Student: The target is an exo-alpha-sialidase from a Chloroflexota bacterium, possibly just one domain of it.

Target sequence: MRFGTTYFVTAYGTTPDGGRGYVFRSSDGGATWGYAAGIPDAALSVAFVTASRWLQVIVPGQSLETTGAGKTWHLDASDYSQAAPITPEVVFGDASTGYATVRGSIQRTEDGGAHWIMIHTPGVSQPG

Starting binder: MKVRILRAEKVGNTIYVEVEVDGKIYEVELELNGSTWTLRAKEDLSDEVLISILEAIIDFLESQ

The two are predicted to dock like this:
């Protein structure tokens, strides 16, 4: 994920005891990298909303949010919901607009993850 | 903590890495999927060791 010359990588470590998640950051366009933060839930993807604001969407109706680039996390209200029992993939194009996909369903937020609208349902066409 | 990449071989999207951490050698697999990296280890490792291994691998790959 890129924000000017700030890049992020999510790295997961799998050992016999289980999984852990980490975020690594480059502030020089990918030339050097360093550990930035641990991920609170290694089963969830990390959506980078801004360089300092990251989300892990929880079903139903919450997100884990950091506004300090992973230093602390808190629960935040969200109306996100899905029927599938698997983790959505979540990507933000800017600080306000993001997309969550799971099994071909697509939902969009325009307010940074608080409210989500279904915009595509797999196998179903909707008129105008 | 001293971390040294001894060998790294890329096969498809998987990198097989032999890494030395404070004199002990680990064999790990790294799978790359866009900006998501998954490291698999055959033994339990602390967060400190895992982070150090990942950081060393990232630096190694960016130096290529």
């Amino acid at each position: 994920m890129r924000f000017g010359t700030t890049y992020f990588v999510t790295a997961y470590g799998t050992t016999p005891d289980g999984g852990r998640g980490y975020v690594f950051r480059s502030s020089d366009g990918g030339a050097t990298w360093g550990y930035a933060a641990g991920i609170p839930d290694a089963a969830l993807s990390v959506a980078f909303v801004t360089a300092s604001r990251w989300l892990q969407v929880i079903v139903p109706g919450q997100s884990l949010e950091t506004t300090g680039a992973g230093k602390t996390w808190h629960l935040d209200a969200s109306d996100y919901s899905q029927a599938a029992p698997i983790t959505p993939e979540v990507v933000f194009g800017d600080a306000s607009t993001g997309y969550a996909t799971v099994r071909g369903s697509i939902q969009r937020t325009e307010d940074g993850g608080a409210h989500w609208i279904m915009i595509h349902t797999p196998g179903v066409s909707q008129p105008g | 903590m001293k971390v040294r990449i001894l060998r790294a071989e890329k096969v498809g999207n998987t990198i097989y890495v032999e890494v030395e951490v404070d004199g002990k050698i680990y064999e790990v697999e790294l799978e790359l999927n866009g900006s998501t990296w998954t490291l698999r280890a055959k033994e339990d490792l602390s967060d400190e060791v895992l982070i150090s291994i990942l950081e060393a691998i990232i630096d190694f790959l960016e130096s290529q």

Tutor: All the structures and binding changes we discuss are computed predictions, not measurements.

Student: The first variant changes the binder's L to Q at position 39 and R to Q at position 40. In strand 4, L39 pairs its backbone with target Y12 and T14, while R40 grazes T14. Where does it stand against the parent, our starting design?

Tutor: Behind it in predicted binding. The backbone hydrogen bonds persist and Q40 still grazes target T14, so the contacts don't explain the drop.

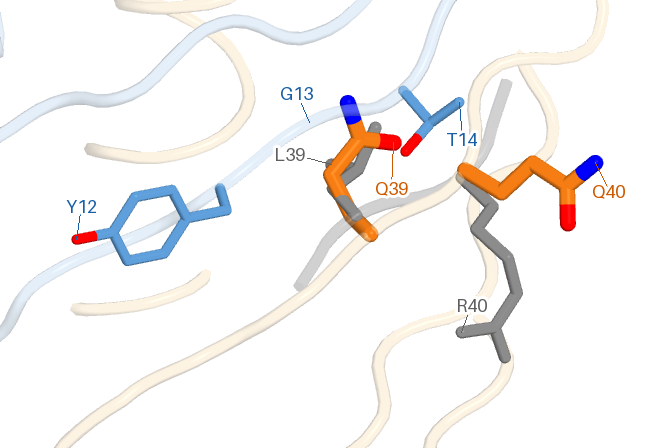
L to Q at position 39 and R to Q at position 40 beside target Y12, G13 and T14, with old side chains gray, new ones orange and target residues blue. The close-ups each come from a single predicted structure, whose polar contacts are dashed; the text follows the consensus of the predictions, so the two can differ.

Student: Take L to R at position 39, R to V at position 40, and E to I at position 43, a loop residue skimming target T15 and P16. True or false: predicted binding weakens.

Tutor: True. No reliable pose emerges, so there are no contacts to tell us which change matters.

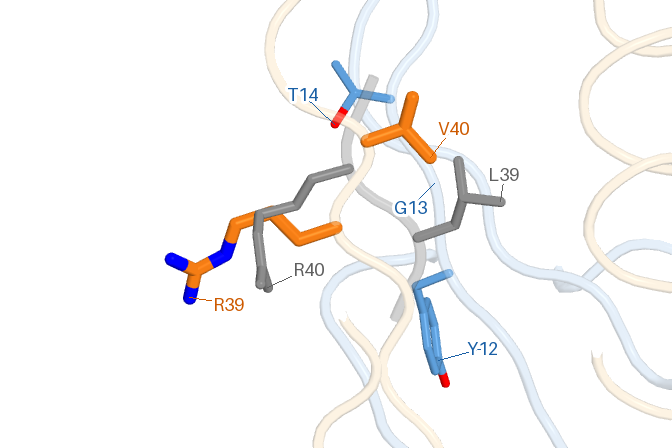
L to R at position 39 and R to V at position 40, with target Y12, G13 and T14.

Student: Could S to D at position 35 and L to Q at position 50 boost binding? Loop residue S35 pairs its backbone with target T10, and L50, in helix 1, rests against target R20 and Y22.

Tutor: Yes, the predicted gain is large, and this becomes the parent. D35 adds a hydrogen bond to the backbone of target M1. Q50 packs against target G13 and Y22, and hydrogen-bonds to Y22 and the T14 backbone, while binder L39 and A41 lose their bonds to T14. An amide probably suits this spot because it can both pack and satisfy polar groups, though either change could contribute.

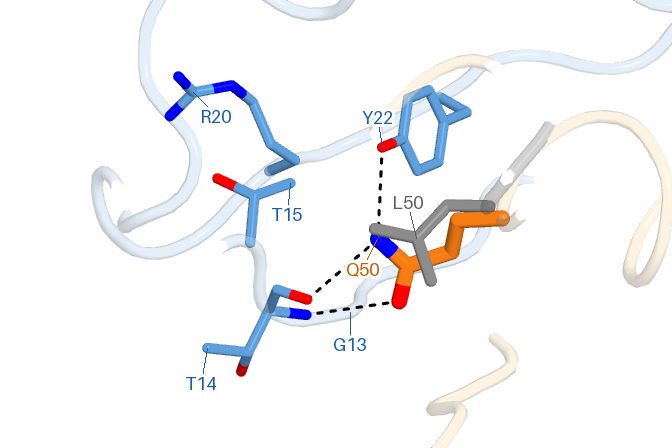
L to Q at position 50, with target G13, T14, T15, R20 and Y22.

Student: Suppose I order L to I at position 39, D to N at position 44 and D to K at position 59. L39 now pairs with target Y12, loop residue D44 lies against target T15 and P16, and helix residue D59 bonds to the target W33 backbone. Better or worse?

Tutor: Worse, by prediction. I39 keeps its pairing, but N44 retains only target P16, K59 finds no lasting partner, and Q50 loses target G13 and T14. Lysine cannot accept a hydrogen bond as aspartate does, which may contribute.

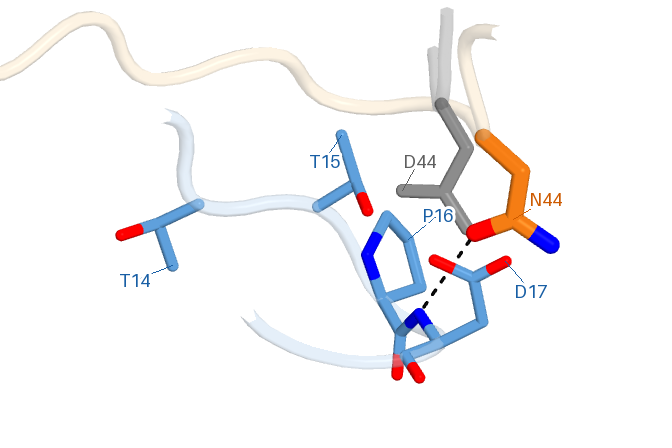
D to N at position 44, with target T14, T15, P16 and D17.

Student: Where does D to E at position 44 with D to G at position 47 stand? Helix residue D47 packs against target R20 and Y22, forming a salt bridge with R20 and a hydrogen bond with Y22.

Tutor: Far behind the parent in the model. G47 merely brushes target T15 and Y22, and E44 keeps only P16. Glycine offers no side chain and tends to loosen helices, both plausible costs.

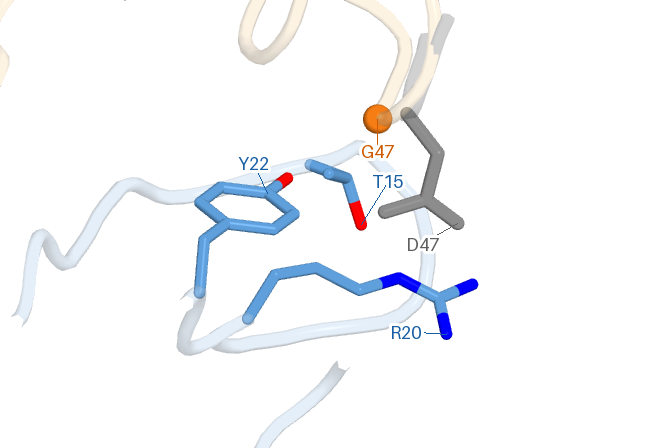
D to G at position 47, with target T15, R20 and Y22.

Student: Now L to I at position 45, a loop residue just brushing target T14 to P16, and Q to E at position 50, which bonds to target T14 and Y22. True or false: this binds less well.

Tutor: True, as modelled. The I45 backbone bonds to target R20, and L39 regains T14, but E50 loses its T14 bond and D47 its Y22 bond. Glutamate lacks glutamine's hydrogen-bond donor, which the target backbone may need.

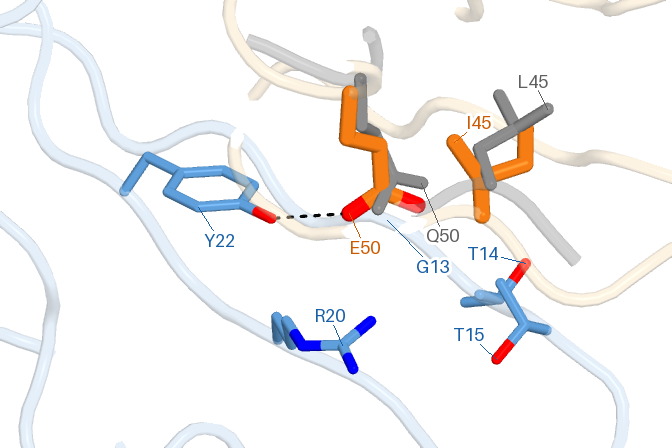
Q to E at position 50 and L to I at position 45, with target G13, T14, T15, R20 and Y22.

Student: Could T to V at position 38, L to E at position 45 and L to M at position 54 help? Strand residue T38 grazes target Y12, and helix residue L54 sits against target A11, Y22 and F24.

Tutor: No, predicted binding falls sharply. M54 keeps those partners, V38 packs against target Y12, and E45 pairs with the T14 backbone. However, binder T36 loses Y12 and Q50 loses G13. These small shifts hardly explain so large a drop.

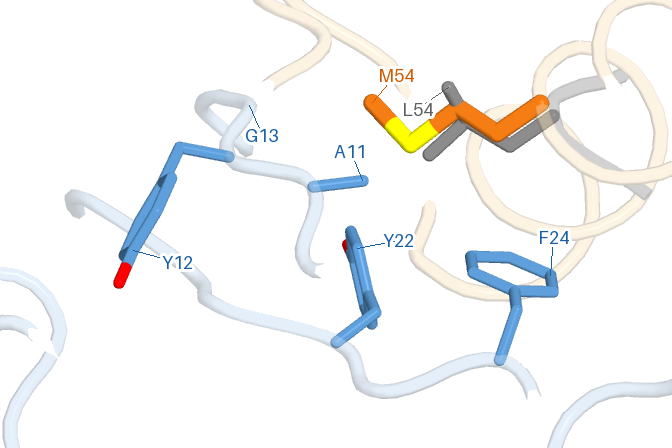
L to M at position 54, with target A11, Y12, G13, Y22 and F24.

Student: At sites we've already met, take T to S at position 38, D to E at position 44 and L to E at position 54. Is binding better or worse?

Tutor: Much worse in the prediction, with no trustworthy pose. Placing a charge against target A11, Y22 and F24 is a likely cost, although it isn't tested alone.

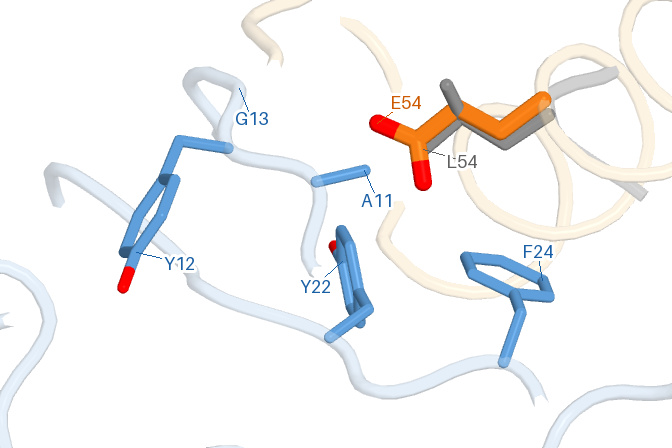
L to E at position 54, with the variant laid onto the parent's pose beside target A11, Y12, G13, Y22 and F24.

Student: Where does L to M at position 39, D to E at position 47 and L to F at position 54 stand? Those residues meet target Y12, the R20 and Y22 pair, and the patch around F24, respectively.

Tutor: Ahead in predicted binding, so all three carry into the new parent. F54 keeps target A11, Y22 and F24 and adds Y12. M39 preserves the backbone pairing, while E47 only packs against target Y22, so the salt bridge seems dispensable. A broad ring plausibly fills this aromatic patch better, but the credit can't be separated.

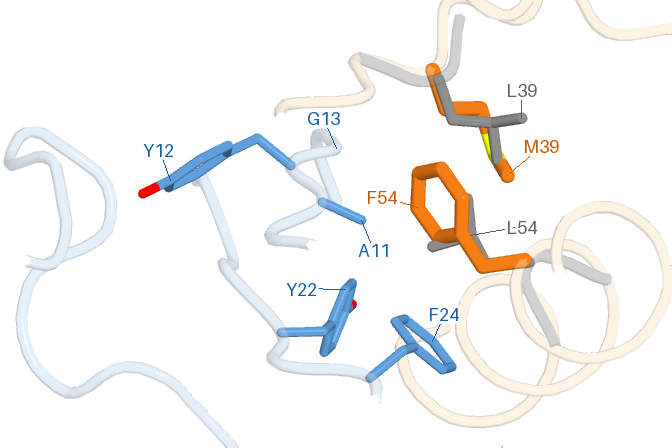
L to F at position 54 and L to M at position 39, with target A11, Y12, G13, Y22 and F24.

Student: In the helix, E55 touches target F24 and G34 and bonds to the Y35 backbone, while E62 lies against target W33. True or false: E to T at position 55 with E to W at position 62 weakens binding.

Tutor: True, the model says. W62 adds target V9, but T55 only skims its neighbours. Threonine is probably too short to replace glutamate's packing and hydrogen bond.

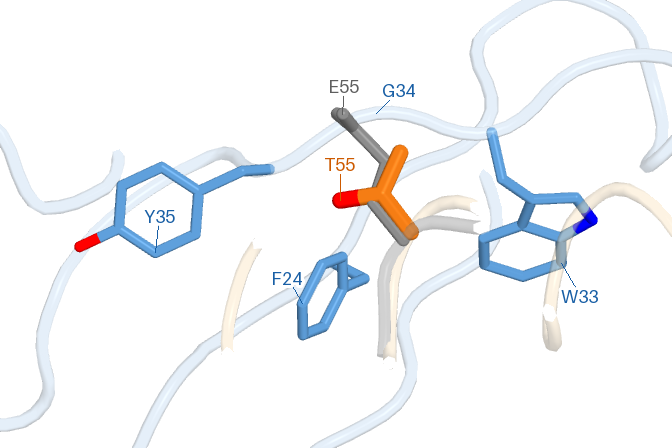
E to T at position 55, with target F24, W33, G34 and Y35.

Student: Could T to K at position 38 and S to E at position 63 boost binding? T38 grazes target Y12, and S63, at the helix's end, grazes target G30, A31 and W33.

Tutor: No, binding is expected to fall. K38 still grazes target Y12 and E63 has no stable partner. Such marginal contacts leave the cause unclear.

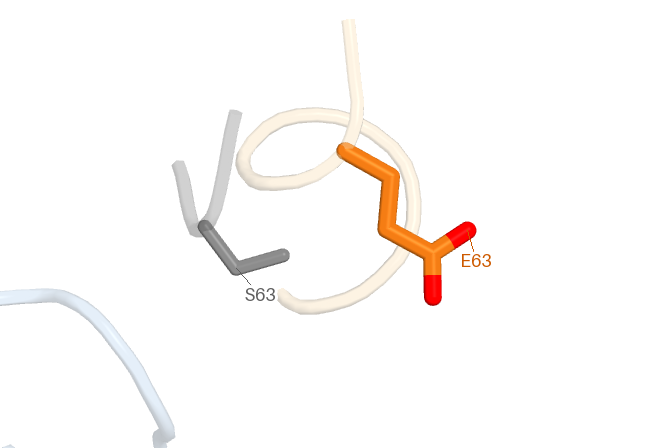
S to E at position 63, with the parent laid onto the new pose and no target residue near enough to draw.

Student: What about ordering D to Y at position 35 with I to P at position 51? D35 bonds to target M1 and T10, and helix residue I51 contacts target Y22, F24 and Y35.

Tutor: Predicted binding drops. The binder's new tyrosine loses target M1, and P51 loses F24. Binder W37 gains target F24 and W33, but I58 loses both and D59 loses its W33 bond. Proline may distort the helix.

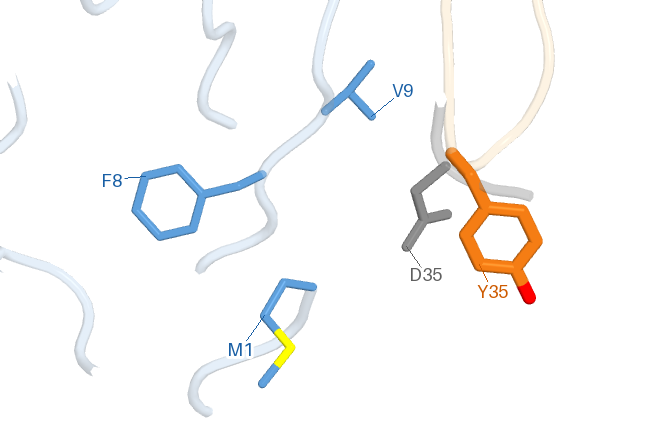
D to Y at position 35, with target M1, F8 and V9.

Student: Where does D to A at position 35 stand when combined with E to I at position 47, which packs against target Y22?

Tutor: Behind the parent, computationally. I47 packs against target R20 as well as Y22, while A35 keeps T10 but loses M1. The missing hydrogen bond or a greasy group beside arginine might contribute.

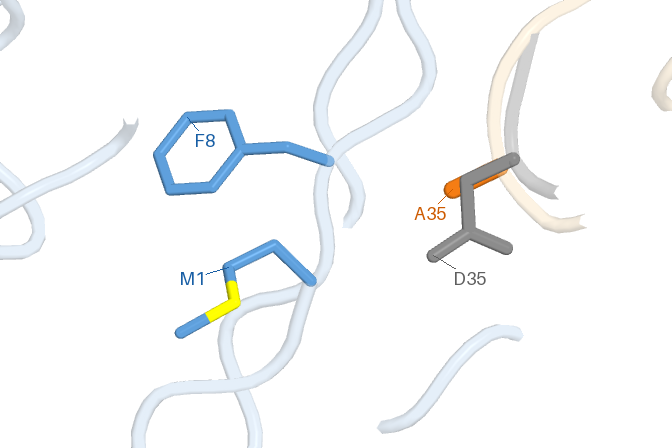
D to A at position 35, with target M1 and F8.

Student: Take T to S at position 36, L to R at position 45 and D to E at position 59. Strand residue T36 bonds to target T10 and packs against Y12, L45 skims the target's T14 loop, and D59 bonds and packs with target W33. True or false: binding weakens.

Tutor: True, in the prediction, even though R45 bonds to target T14 and E47 forms a salt bridge with R20. S36 loses target Y12, and E59 scarcely reaches W33. Those losses may outweigh the new polar contacts, which compete with water.

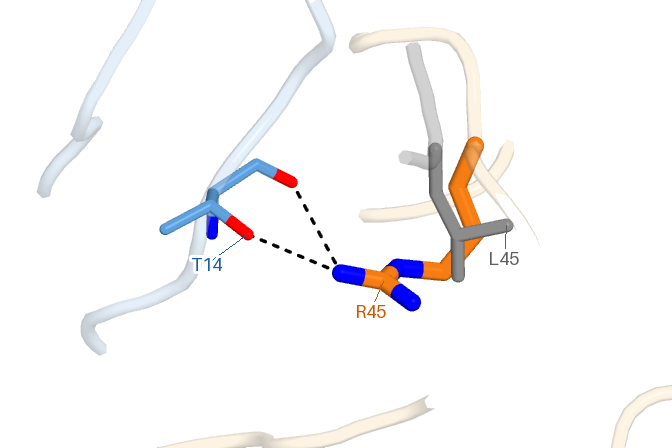
L to R at position 45, with target T14.

Student: Could T to Q at position 36, beside target T10 and Y12, and E to L at position 62, against target W33, boost binding?

Tutor: No, predicted binding stays about level, and the parent is kept. Q36 loses the target T10 bond but keeps Y12, L62 still covers W33, and binder Q64 gains a backbone bond to G30. Preserved aromatic packing may explain the tolerance.

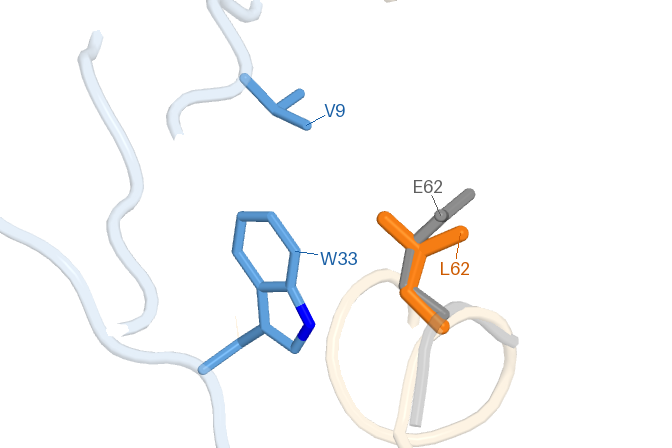
E to L at position 62, with target V9 and W33.

Student: Suppose I order D to W at position 44, I to Y at position 58 and S to E at position 63. D44 meets target T15 and P16, helix residue I58 meets target F24 and W33, and S63 is peripheral. Better or worse?

Tutor: Far worse, as computed. W44 shifts to target D17, Y58 adds V9, and E63 holds nothing steadily. Binder M39 and A41 gain bonds to target T14, but W37 loses V9 and Q50 loses G13 and T14. The bulkier rings may displace existing contacts.

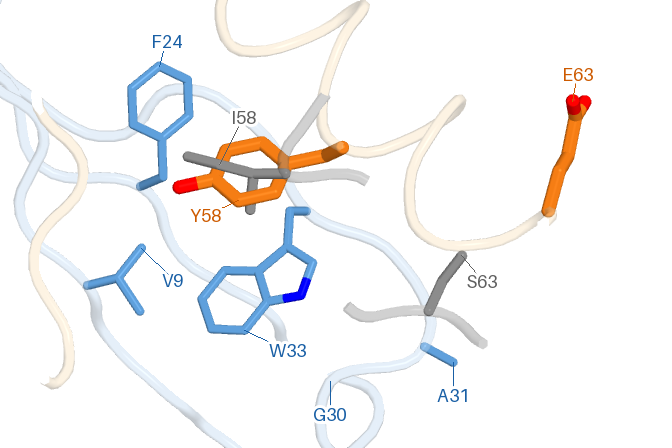
I to Y at position 58 and S to E at position 63, with target V9, F24, G30, A31 and W33.

Student: Where does E to M at position 47, Q to N at position 50 and E to V at position 55 stand? E47 and Q50 flank target Y22, and Q50 and E55 bond to the target backbone.

Tutor: Far behind in predicted binding, with no dependable pose. Asparagine may fall short of glutamine's partners and valine's side chain cannot hydrogen-bond, but these are guesses.

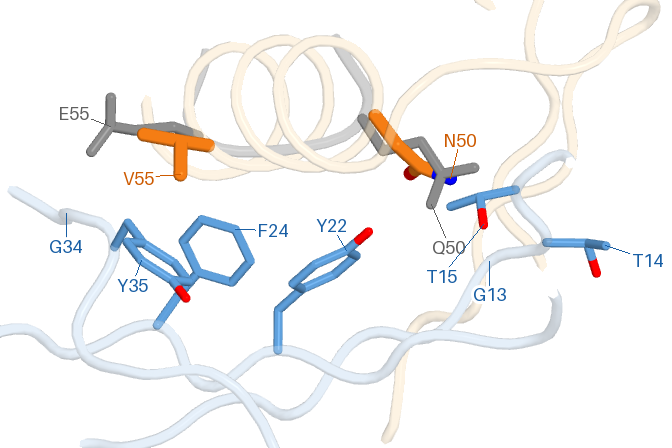
E to V at position 55 and Q to N at position 50, with the variant laid onto the parent's pose beside target G13, T14, T15, Y22, F24, G34 and Y35.

Student: True or false: D to H at position 44, beside target P16, and Q to L at position 50, beside target T14 and Y22, weaken binding.

Tutor: True, and the predicted loss is large, leaving the pose uncertain. Leucine cannot make glutamine's hydrogen bonds, but the starting design docks with L50, so H44 or the altered surroundings probably matter too.

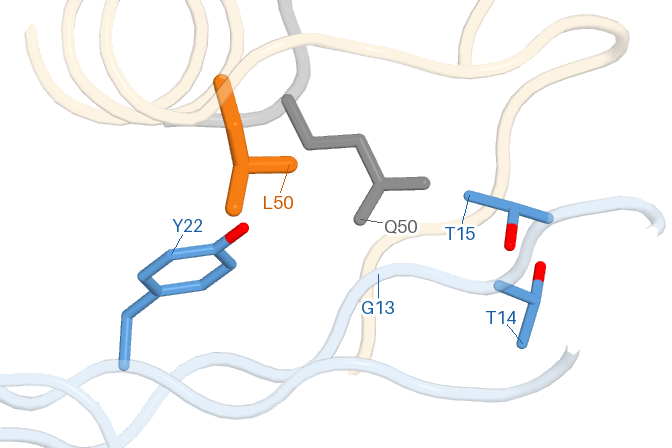
Q to L at position 50, with target G13, T14, T15 and Y22.

Student: Could D to Q at position 35, which bonds to target M1 and T10, and I to L at position 51, against target Y22, F24 and Y35, boost binding?

Tutor: No, it is predicted to stay about the same, so the parent stays. Q35 loses target M1, L51 loses F24, I58 loses W33, and E55 trades G34 and its hydrogen bond for packing against target Y35. E47 gains a salt bridge with target R20, perhaps compensating. The M1 bond appears not to be essential.

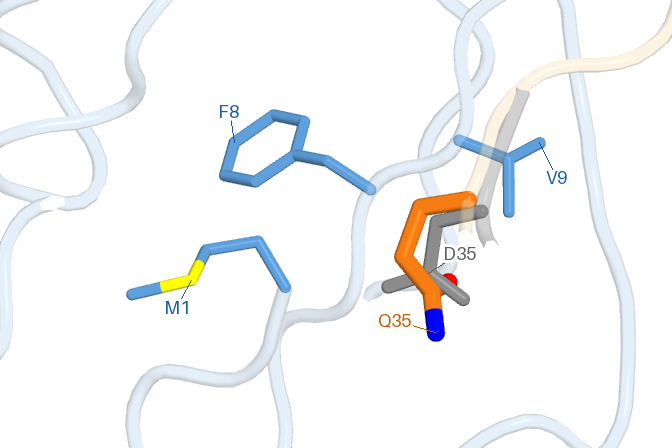
D to Q at position 35, with target M1, F8 and V9.

Student: Which design is best overall?

Tutor: The current parent, carrying D35, M39, E47, Q50 and F54. It is predicted to bind far better than the start, with a confidently modelled interface.

Final binder: MKVRILRAEKVGNTIYVEVEVDGKIYEVELELNGDTWTMRAKEDLSEEVQISIFEAIIDFLESQ

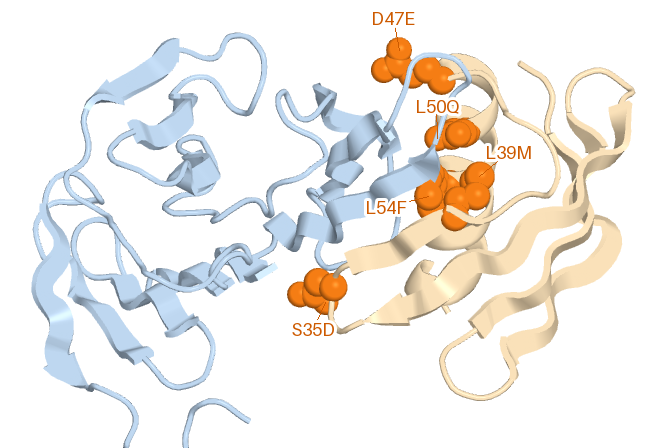
The whole final complex, with the target pale blue, the binder pale orange and side chains that differ from the start as orange spheres.

Student: What does this target want from a binder?

Tutor: The predictions favor a strand paired with the target backbone and a helix covering its aromatic side chains. Binder D35, W37 and M39 pair with target T10 and Y12, while W37 also covers V9 and A11.

On the helix, they favor glutamine at 50 for bonding to target T14 and Y22, an aromatic ring at 54, and aliphatic residues at 51 and 58 for the surface running from target Y22 to F24 and W33. Binder E55 and D59 reach the target backbone, D44 rests on its T15 and P16, and 47 suits either acidic residue. Position 62 tolerates leucine against target W33.

They argue against glycine or proline within the helix, charge at 54, shorter side chains at 50 or 55, and added bulk at 44 or 58. Since these changes all come in combinations, each preference remains an inference.